# Building a nanobody against a TetR-family regulator, one step at a time

An aspartate sits at the heart of this site, on a helix, with greasy side chains close by and more acids further along. A binder that settles here has to offer something to the charge and something to the grease. The target is a transcriptional regulator of the TetR family from Pseudomonadota, and the chain used may be only one domain of it. Proteins of this family typically bind DNA and let go when a small molecule arrives.

Structures and binding effects alike were computed by a model, not measured, so whether any of these designs really binds is unknown.

Target sequence: MKTDPSNLIEVSLSLFRSKGYRRTSMADIGRASGLLKGSIYHHFPNKERLLIEVIQHVISLFEDGVFAEARRTELSEKVRLDRMVDAVESYYIQHRVCALVHLWPDALQESTEAREMIQTFFRDWRDLLASLLEPRYGPAEAERLATDALARIEGAVIWLQIVGEESALRQCSEQVRGLL

Starting nanobody: EVQLLESGGGLVQAGDSLRLSCAASGRTSIIGRMGWFRQAPGKEREFVAAILSLGDKTYYADSVKGRFTISRDNAKNTVYLQMNSLKPEDTAIYYCAAGKSFLGLRYNEASSYDYWGQGTQVTVSS

This is the structural model for those sequences.
Amino acid sequence: MKTDPSNLIEVSLSLFRSKGYRRTSMADIGRASGLLKGSIYHHFPNKERLLIEVIQHVISLFEDGVFAEARRTELSEKVRLDRMVDAVESYYIQHRVCALVHLWPDALQESTEAREMIQTFFRDWRDLLASLLEPRYGPAEAERLATDALARIEGAVIWLQIVGEESALRQCSEQVRGLL
Amino acid sequence: EVQLLESGGGLVQAGDSLRLSCAASGRTSIIGRMGWFRQAPGKEREFVAAILSLGDKTYYADSVKGRFTISRDNAKNTVYLQMNSLKPEDTAIYYCAAGKSFLGLRYNEASSYDYWGQGTQVTVSS
Repeated sequence: MKTDPSNLIEVSLSLFRSKGYRRTSMADIGRASGLLKGSIYHHFPNKERLLIEVIQHVISLFEDGVFAEARRTELSEKVRLDRMVDAVESYYIQHRVCALVHLWPDALQESTEAREMIQTFFRDWRDLLASLLEPRYGPAEAERLATDALARIEGAVIWLQIVGEESALRQCSEQVRGLL
Repeated sequence: EVQLLESGGGLVQAGDSLRLSCAASGRTSIIGRMGWFRQAPGKEREFVAAILSLGDKTYYADSVKGRFTISRDNAKNTVYLQMNSLKPEDTAIYYCAAGKSFLGLRYNEASSYDYWGQGTQVTVSS
């Protein structure tokens, strides 16, 4: 079966989640996707380029599945917040790990570009969440609450990943929805 | 490092069309959005149009809505501004800008863009 670049990225993301970046070889990706190593190098000349493409793919999944509804300004801030939180909760319960946090140590060592992309993602998420809170709390408090909310969500995902319990994430999600 | 190079400016008559191009080079994967600003003599730089790198969301200043169209070619890392029904009031230096943010927040604020081109002159005569 022939595989387009997006399928290779999804396979790579899955392996990075389960084995980690450093323990995943281009040969491992070939075996999981049913392609020869040379075919993979045609699309991705090295592992750093693949890391960057995987990160970009995760950002794109969040844009499509989490952030797009939250940016529909014809909807109230409450509805947009609830939809964003619901989407984040569902995404993390399904995947049981934050891929970008998981990849951060590798991005830090391997690629300034990958590092900056991950930093931008979290700053953007904070800014989006703060924009929903700003009408009620004002800009300074909204930014503080958004930062706190994201730290709690990511901490709850770490709990889910390590301990296997969804309750911290569900409780955190309810607290964040309650900000409006 | 991101570098932006504008092209396509020139002298045209009122009612004409013109297409500007902005080619991005360098670390282009960190670019979350691109846009156009313009500055007429004696005036402050003003927002014209923006496009997000992920998805097809576009934004326009009210003064250009319906006349200007922003688009991109991801394969070439190039953004275009198609300017139709040009007016003398559109005369300005047009600047391409790129920002790291992948969201549309503050899309119309110059301070939210991290990289800027040198500008290309557009002159629309009566």

The aspartate is Asp124 of the target. Residues are numbered sequentially along each chain. In the starting model, the binder's third loop (CDR3) does much of the work: Ser101 hydrogen-bonds to Asp124, Phe102 packs against Ile59 and Thr120, and Leu103 rests on Phe67, Asp124 and Leu128. Nearby, Arg27 in CDR1 and Lys100 in CDR3 form salt bridges with the target's Glu116, and Arg106 in CDR3 forms one with Asp127. Each step below was made on the running best.

Step 1. The first replacement was isoleucine 30 to phenylalanine, in CDR1. The old side chain packed against the target's Glu113. As a result of this replacement, predicted affinity decreased by a large margin, and the running best stayed as it was. The model found no placement it trusted for the variant, so there were no new contacts to read and no clear reason to offer.

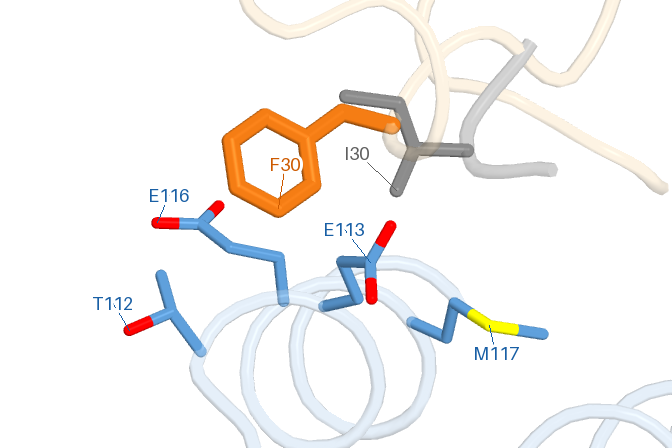
Binder residue 30, isoleucine (gray) to phenylalanine (orange), beside the target's Thr112, Glu113, Glu116 and Met117 (blue). These views use one predicted model apiece and draw its polar contacts as dashes; the discussion ignores those that don't recur across predictions.

Step 2. Three CDR3 replacements came together: phenylalanine 102 to isoleucine, glycine 104 to valine and leucine 105 to tryptophan. Phe102 packed on the target's Ile59 and Thr120, and its backbone hydrogen-bonded to Asp124; Gly104 only grazed Arg71; Leu105 packed on Asp127 and Ser131. For the binder carrying all three, association with the target was predicted to be strongly disfavored relative to the running best, which was kept. The modelled pose was too uncertain to interpret, and nothing here shows which replacement was responsible.

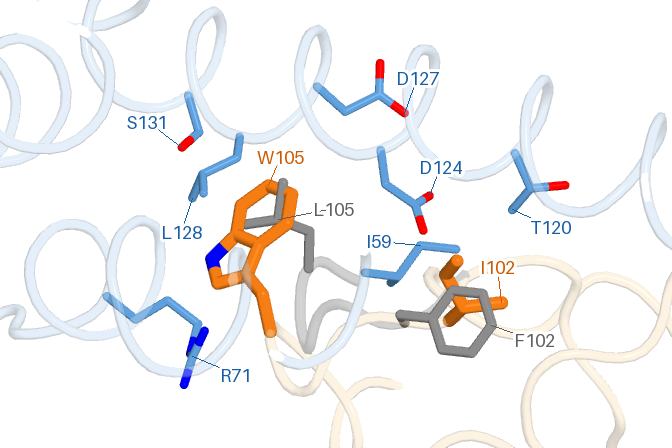
Phenylalanine 102 to isoleucine and leucine 105 to tryptophan in the binder, near the target's Ile59, Arg71, Thr120, Asp124, Asp127, Leu128 and Ser131.

Step 3. Next came arginine 27 to lysine and isoleucine 30 to valine in CDR1, with phenylalanine 102 to tyrosine in CDR3. Arg27 held a salt bridge with the target's Glu116, Ile30 packed on Glu113, and Phe102 sat on Ile59 and Thr120. Together they likely made the binder, relative to the running best, a much looser one, and none was carried forward. Each swap is conservative on paper, but the model could not place the variant reliably, so the contacts do not explain the loss.

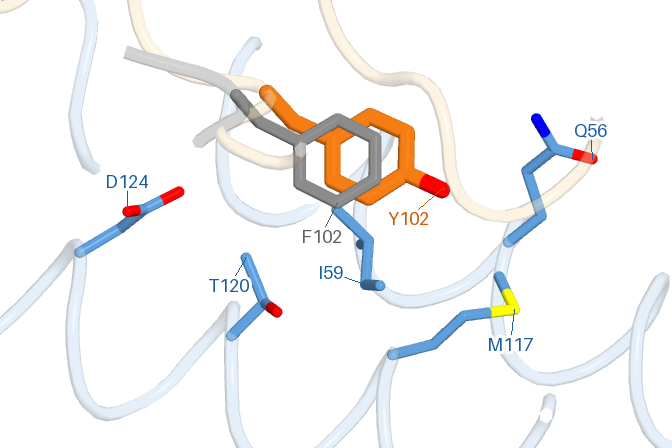
Phenylalanine 102 to tyrosine in the binder, near the target's Gln56, Ile59, Met117, Thr120 and Asp124.

Step 4. Glycine 104 to valine and leucine 105 to tryptophan were tried again, this time with serine 112 to lysine, also in CDR3. Gly104 still only grazed the target's Arg71, Leu105 packed on Asp127 and Ser131, and Ser112 had no steady contact. The combined change was predicted to help binding by a large margin, and all three replacements became part of the running best. Val104 now packed on Glu63 and Arg71, with a backbone hydrogen bond to Glu63. Trp105 covered Arg71, Asp127, Leu128 and Ser131, and Lys112 formed a salt bridge with Asp124. Phe102 gave up its backbone bond to Asp124 and shifted onto Gln56. The broad aromatic surface and the added positive charge probably both suit this patch, though the step does not separate them.

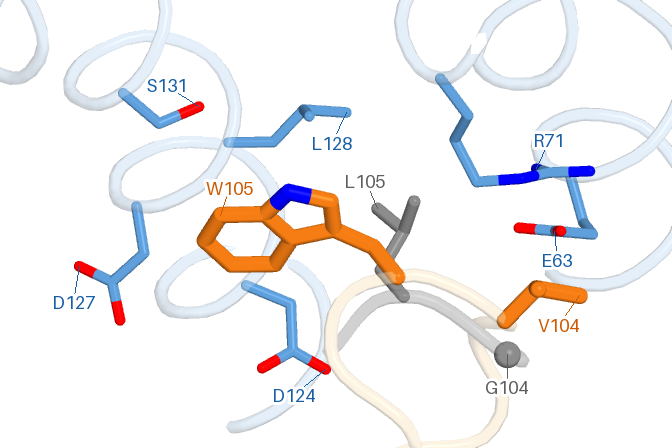
Glycine 104 to valine and leucine 105 to tryptophan, with the old binder laid onto the new pose, near the target's Glu63, Arg71, Asp124, Asp127, Leu128 and Ser131.

Step 5. Lysine 57 to arginine, in CDR2, was paired with phenylalanine 102 to isoleucine. Lys57 formed a salt bridge with the target's Asp64, while Phe102 packed on Gln56, Ile59 and Met117. Variant with both replacements, scored against the target: a plain predicted gain in affinity, so both were carried forward. Arg57 kept the salt bridge and added a hydrogen bond to Ser60 and packing on Glu63. Ile102 packed on Ile59, Thr120 and Phe121, and its backbone bonded to Asp124 again. Lys100 lost its salt bridge with Glu116, evidently a tolerable price. A smaller greasy side chain at 102 may fit better here, but the pairing leaves that open.

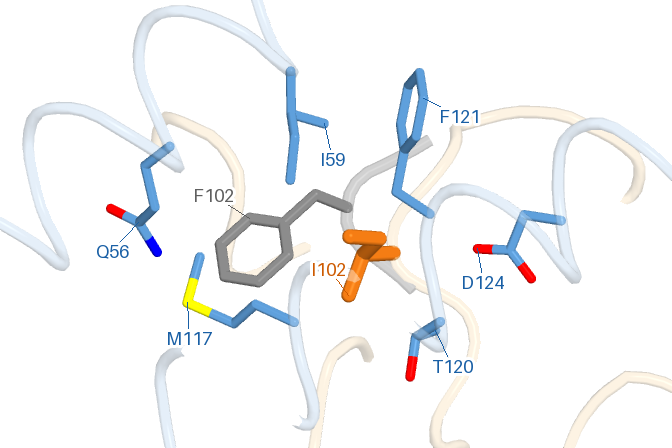
Phenylalanine 102 to isoleucine in the binder, near the target's Gln56, Ile59, Met117, Thr120, Phe121 and Asp124.

Step 6. The same positions changed again: arginine 57 to tyrosine and isoleucine 102 to leucine. Arg57 was bonded to the target's Ser60 and Asp64, and Ile102 sat on Ile59, Thr120 and Phe121. As a result of the pair, predicted affinity decreased sharply, and the running best was kept. Tyr57 hardly reached Asp64, and Leu102 kept only its packing on Ile59, without the backbone bond to Asp124. Losing the positive charge beside Asp64 is a likely part of the cause, though the two effects cannot be split.

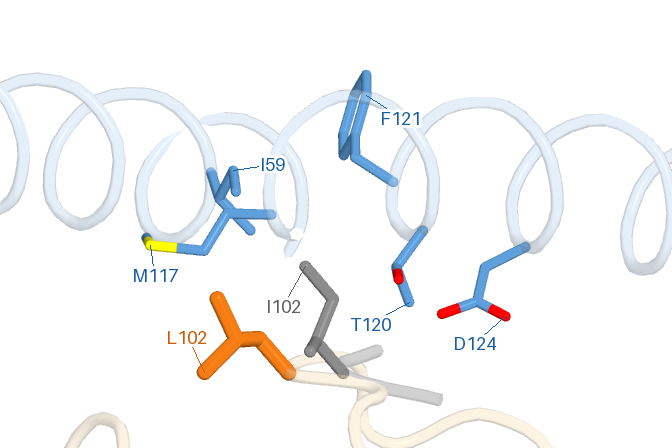
Isoleucine 102 to leucine in the binder, near the target's Ile59, Met117, Thr120, Phe121 and Asp124.

Step 7. Isoleucine 30 to arginine, leucine 54 to proline and leucine 103 to isoleucine spanned all three loops. Ile30 lay at the edge of the target's Glu116; Leu54, in CDR2, packed on Gln56, Ile59, Ser60 and Glu63; Leu103 packed on Glu63, Phe67, Phe121 and Asp124. For the binder carrying this trio, the predicted association was far less favorable than the running best, which stayed in place. No dependable pose emerged. Proline offers less greasy bulk than leucine, which may have cost contact at 54, but the trio hides each share.

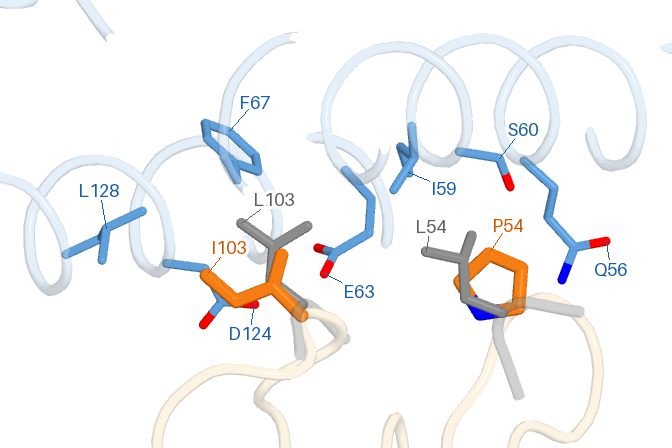
Leucine 54 to proline and leucine 103 to isoleucine in the binder, near the target's Gln56, Ile59, Ser60, Glu63, Phe67, Asp124 and Leu128.

Step 8. This step joined serine 29 to aspartate in CDR1, arginine 57 to histidine in CDR2 and tryptophan 105 to threonine in CDR3. Ser29 lay close to the target's Glu113 and Glu116, Arg57 held Ser60 and Asp64, and Trp105 covered Arg71, Thr73, Leu128 and Ser131. The three likely made the binder, relative to the running best, a much looser one, and they were dropped. The model offered no clear pose. Small, polar threonine cannot replace tryptophan's broad surface, a plausible contributor among the three.

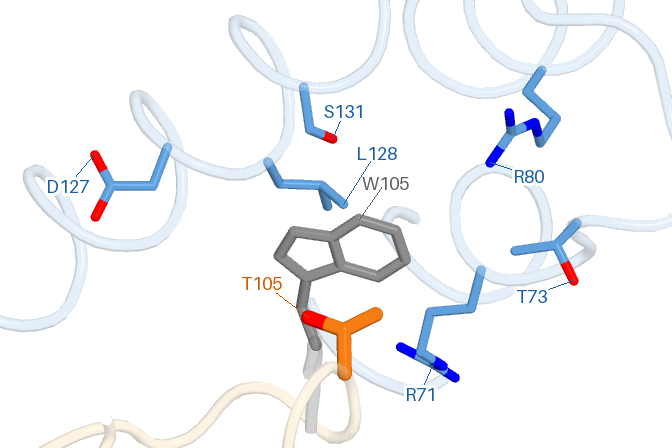
Tryptophan 105 to threonine in the binder, near the target's Arg71, Thr73, Arg80, Asp127, Leu128 and Ser131.

Step 9. Serine 53 to histidine, in CDR2, joined leucine 103 to asparagine and arginine 106 to leucine in CDR3. Ser53 and Arg106 were peripheral, skirting the target's Gln56 and Ser131, whereas Leu103 was buried against Phe67 and Phe121. The combined change was predicted to hurt binding badly, and the running best stood. Again the pose was unresolved. Asparagine is polar where leucine met aromatic rings, which may be a reason, though it was not tested alone.

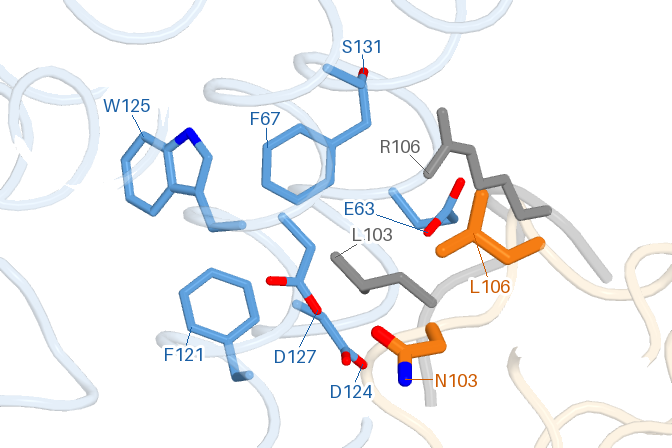
Leucine 103 to asparagine and arginine 106 to leucine, with the variant laid onto the earlier design's pose, near the target's Glu63, Phe67, Phe121, Asp124, Trp125, Asp127 and Ser131.

Step 10. Arginine 57 to tyrosine returned, now with leucine 103 to lysine. Arg57 still paired with the target's Asp64, and Leu103 still packed on Phe67, Phe121 and Asp124. Variant with both replacements, scored against the target: a large predicted loss in affinity, and neither was kept. The model had no confident answer for where the variant sits. Lysine would bring a charge to the phenylalanines, which probably outweighs any attraction to the nearby acids, but Tyr57 may share the blame.

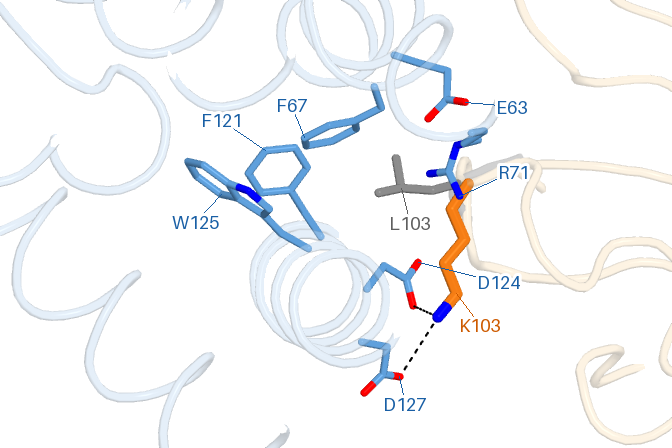
Leucine 103 to lysine in the binder, near the target's Glu63, Phe67, Arg71, Phe121, Asp124, Trp125 and Asp127.

Step 11. Isoleucine 30 to phenylalanine was tried once more, alone, on a binder much changed since step 1. In the running best, Ile30 merely skimmed the target's Glu116. As a result of this replacement, predicted affinity increased plainly, and Phe30 was carried forward. It packed on Met117, and its backbone hydrogen-bonded to Glu116; Ser53 also gained a backbone bond to Gln56. The larger greasy ring probably finds a partner in Met117. Why the same swap failed on the starting design, the contacts do not say.

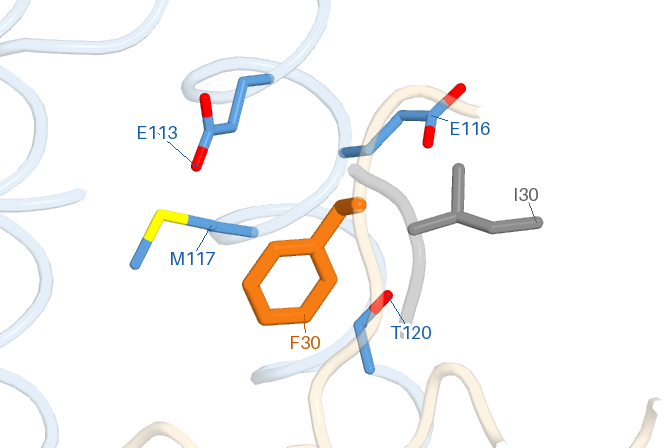
Isoleucine 30 to phenylalanine in the later binder, near the target's Glu113, Glu116, Met117 and Thr120.

Step 12. Phenylalanine 30 went back to isoleucine, leucine 54 became isoleucine, and lysine 112 returned to serine. Phe30 packed on the target's Met117, Leu54 on Ile59, Ser60 and Glu63, and Lys112 now had its salt bridge with Asp127. For the binder carrying these three, association was predicted to be plainly disfavored relative to the running best, which was retained. Ile30 fell back to the fringe of Glu116, Ile54 no longer packed on Ser60, and Ser112 touched nothing steadily. Arg27 regained a salt bridge with Glu116, but that did not make up the difference. The lost charge pair at 112 is one likely cause among several.

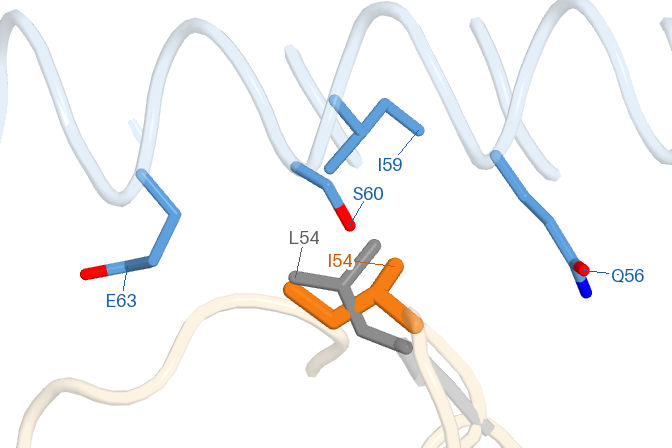
Leucine 54 to isoleucine in the binder, near the target's Gln56, Ile59, Ser60 and Glu63.

Step 13. Glycine 55 to alanine, in CDR2, was combined with leucine 103 to methionine. Gly55 only brushed the target's Gln56; Leu103 packed on Phe67, Phe121 and Asp124. The pair likely made the binder, relative to the running best, a looser one, by a plain rather than a large margin, and it was not adopted. Ala55 behaved much as glycine had. Met103 kept Phe67 and the backbone bond to Asp124 but lost its packing on Phe121. Methionine's longer, more flexible chain may fill this spot less well.

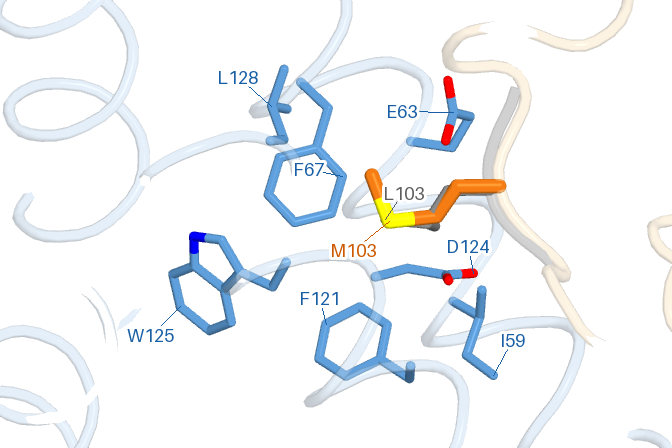
Leucine 103 to methionine in the binder, near the target's Ile59, Glu63, Phe67, Phe121, Asp124, Trp125 and Leu128.

Step 14. Phenylalanine 30 to glutamate, serine 53 to arginine and isoleucine 102 to phenylalanine came as a set. Phe30 packed on the target's Met117, Ser53 made a backbone bond to Gln56, and Ile102 packed on Ile59 and Thr120. The set was predicted to hurt binding by a large margin, and the running best was untouched. Arg53 did form a salt bridge with Glu113, and Phe102 moved onto Met117 and Thr120. But Glu30 sat close to Glu116, and two negative charges repel, which likely weighed against the set.

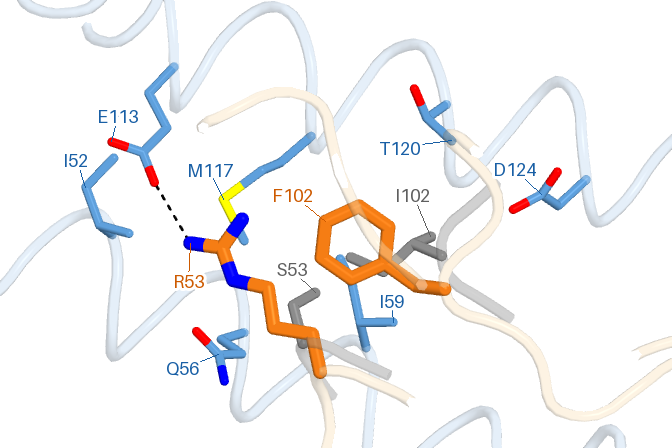
Serine 53 to arginine and isoleucine 102 to phenylalanine in the binder, near the target's Ile52, Gln56, Ile59, Glu113, Met117, Thr120 and Asp124.

Step 15. Leucine 103 to tyrosine was made alone. The leucine packed on the target's Phe67, Phe121 and Asp124, with a backbone bond to Asp124. Variant with tyrosine 103, scored against the target: a large predicted loss in affinity, and leucine stayed. The model lost its grip on the pose. With nothing else changed, the loss belongs to this replacement; tyrosine is probably too large, or too polar, for the space leucine fills.

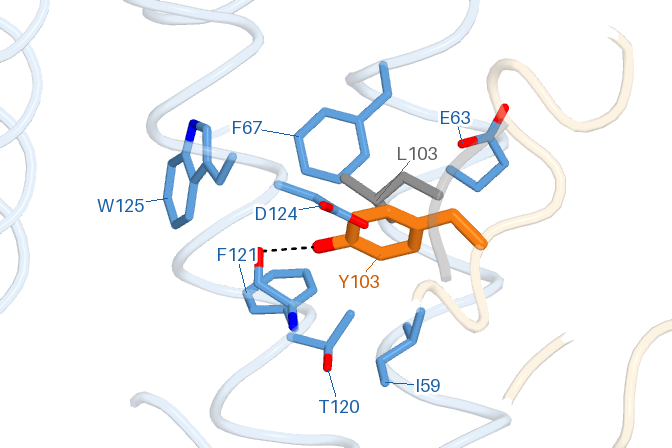
Leucine 103 to tyrosine in the binder, near the target's Ile59, Glu63, Phe67, Thr120, Phe121, Asp124 and Trp125.

Step 16. Phenylalanine 30 to serine was paired with leucine 54 to methionine. Phe30 packed on the target's Met117, and Leu54 on Ile59, Ser60 and Glu63. As a result of the pair, predicted affinity decreased greatly, and neither was kept. Ser30 only grazed Glu116, while Met54 packed on Gln56 and Ile59. Arg27 again found Glu116, without rescuing the variant. Small, polar serine has little to offer Met117, a probable part of the loss.

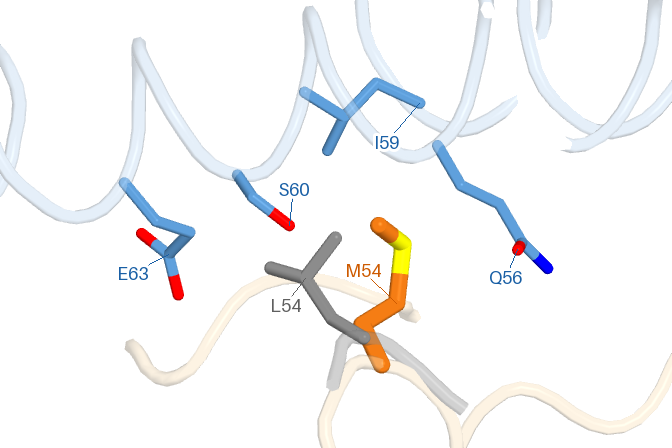
Leucine 54 to methionine in the binder, near the target's Gln56, Ile59, Ser60 and Glu63.

Step 17. Serine 29 to threonine, in CDR1, was a single replacement. Ser29 hydrogen-bonded to the target's Glu116. For the binder carrying threonine, the predicted association was on par with the running best, which therefore stayed as it was, with serine. Thr29 kept the hydrogen bond and added packing on Thr112. The extra methyl group is small, which may be why it changed so little.

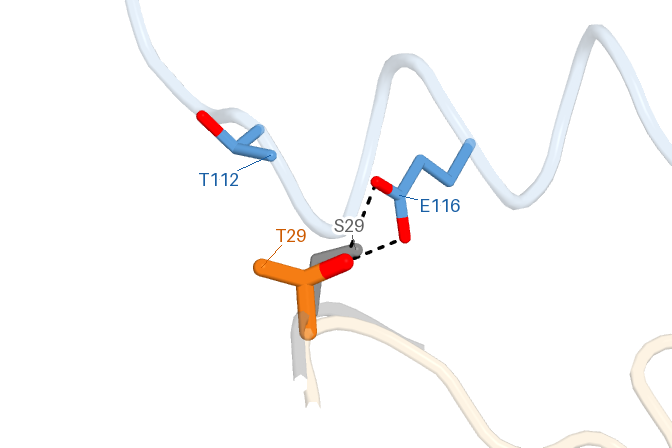
Serine 29 to threonine in the binder, near the target's Thr112 and Glu116.

The overall best is therefore the binder from step 11, predicted to be far better than the start. It carries Phe30, Arg57, Ile102, Val104, Trp105 and Lys112, and its modelled interface is confident.

Final nanobody: EVQLLESGGGLVQAGDSLRLSCAASGRTSFIGRMGWFRQAPGKEREFVAAILSLGDRTYYADSVKGRFTISRDNAKNTVYLQMNSLKPEDTAIYYCAAGKSILVWRYNEASKYDYWGQGTQVTVSS

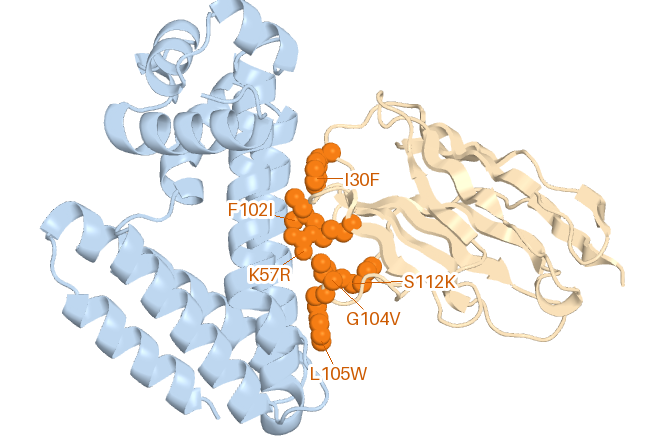
The whole final complex, target in pale blue and binder in pale orange, with the side chains that differ from the start as orange spheres.

What does this target want from a binder? The predictions favor a greasy core ringed by well-placed positive charge. Leucine at 103 is the firmest lesson: tyrosine alone was costly, and isoleucine, asparagine, lysine and methionine all appeared in losing sets. It sits against the target's Phe67, Phe121 and Asp124. At 102, isoleucine looks best, packed on Ile59 and Thr120, though its rivals were never tested alone. Leucine at 54 also held against every alternative, always in mixed company.

Tryptophan at 105 is favored for its broad cover over Arg71, Thr73, Leu128 and Ser131, with valine at 104 beside it. Around them, arginine at 57 answers Asp64 and lysine at 112 answers Asp127. Sets that removed either charge lost ground, though other changes came along. At 30, phenylalanine suits Met117, but only in the remodelled binder, a reminder that a replacement's value depends on its surroundings. At 29, serine and threonine look interchangeable.

The predictions advise against acidic side chains at 29 and 30, close to Glu113 and Glu116, and against polar or charged ones at 103. They also caution against chasing a single salt bridge: Arg27 regained Glu116 in several variants that still fell behind.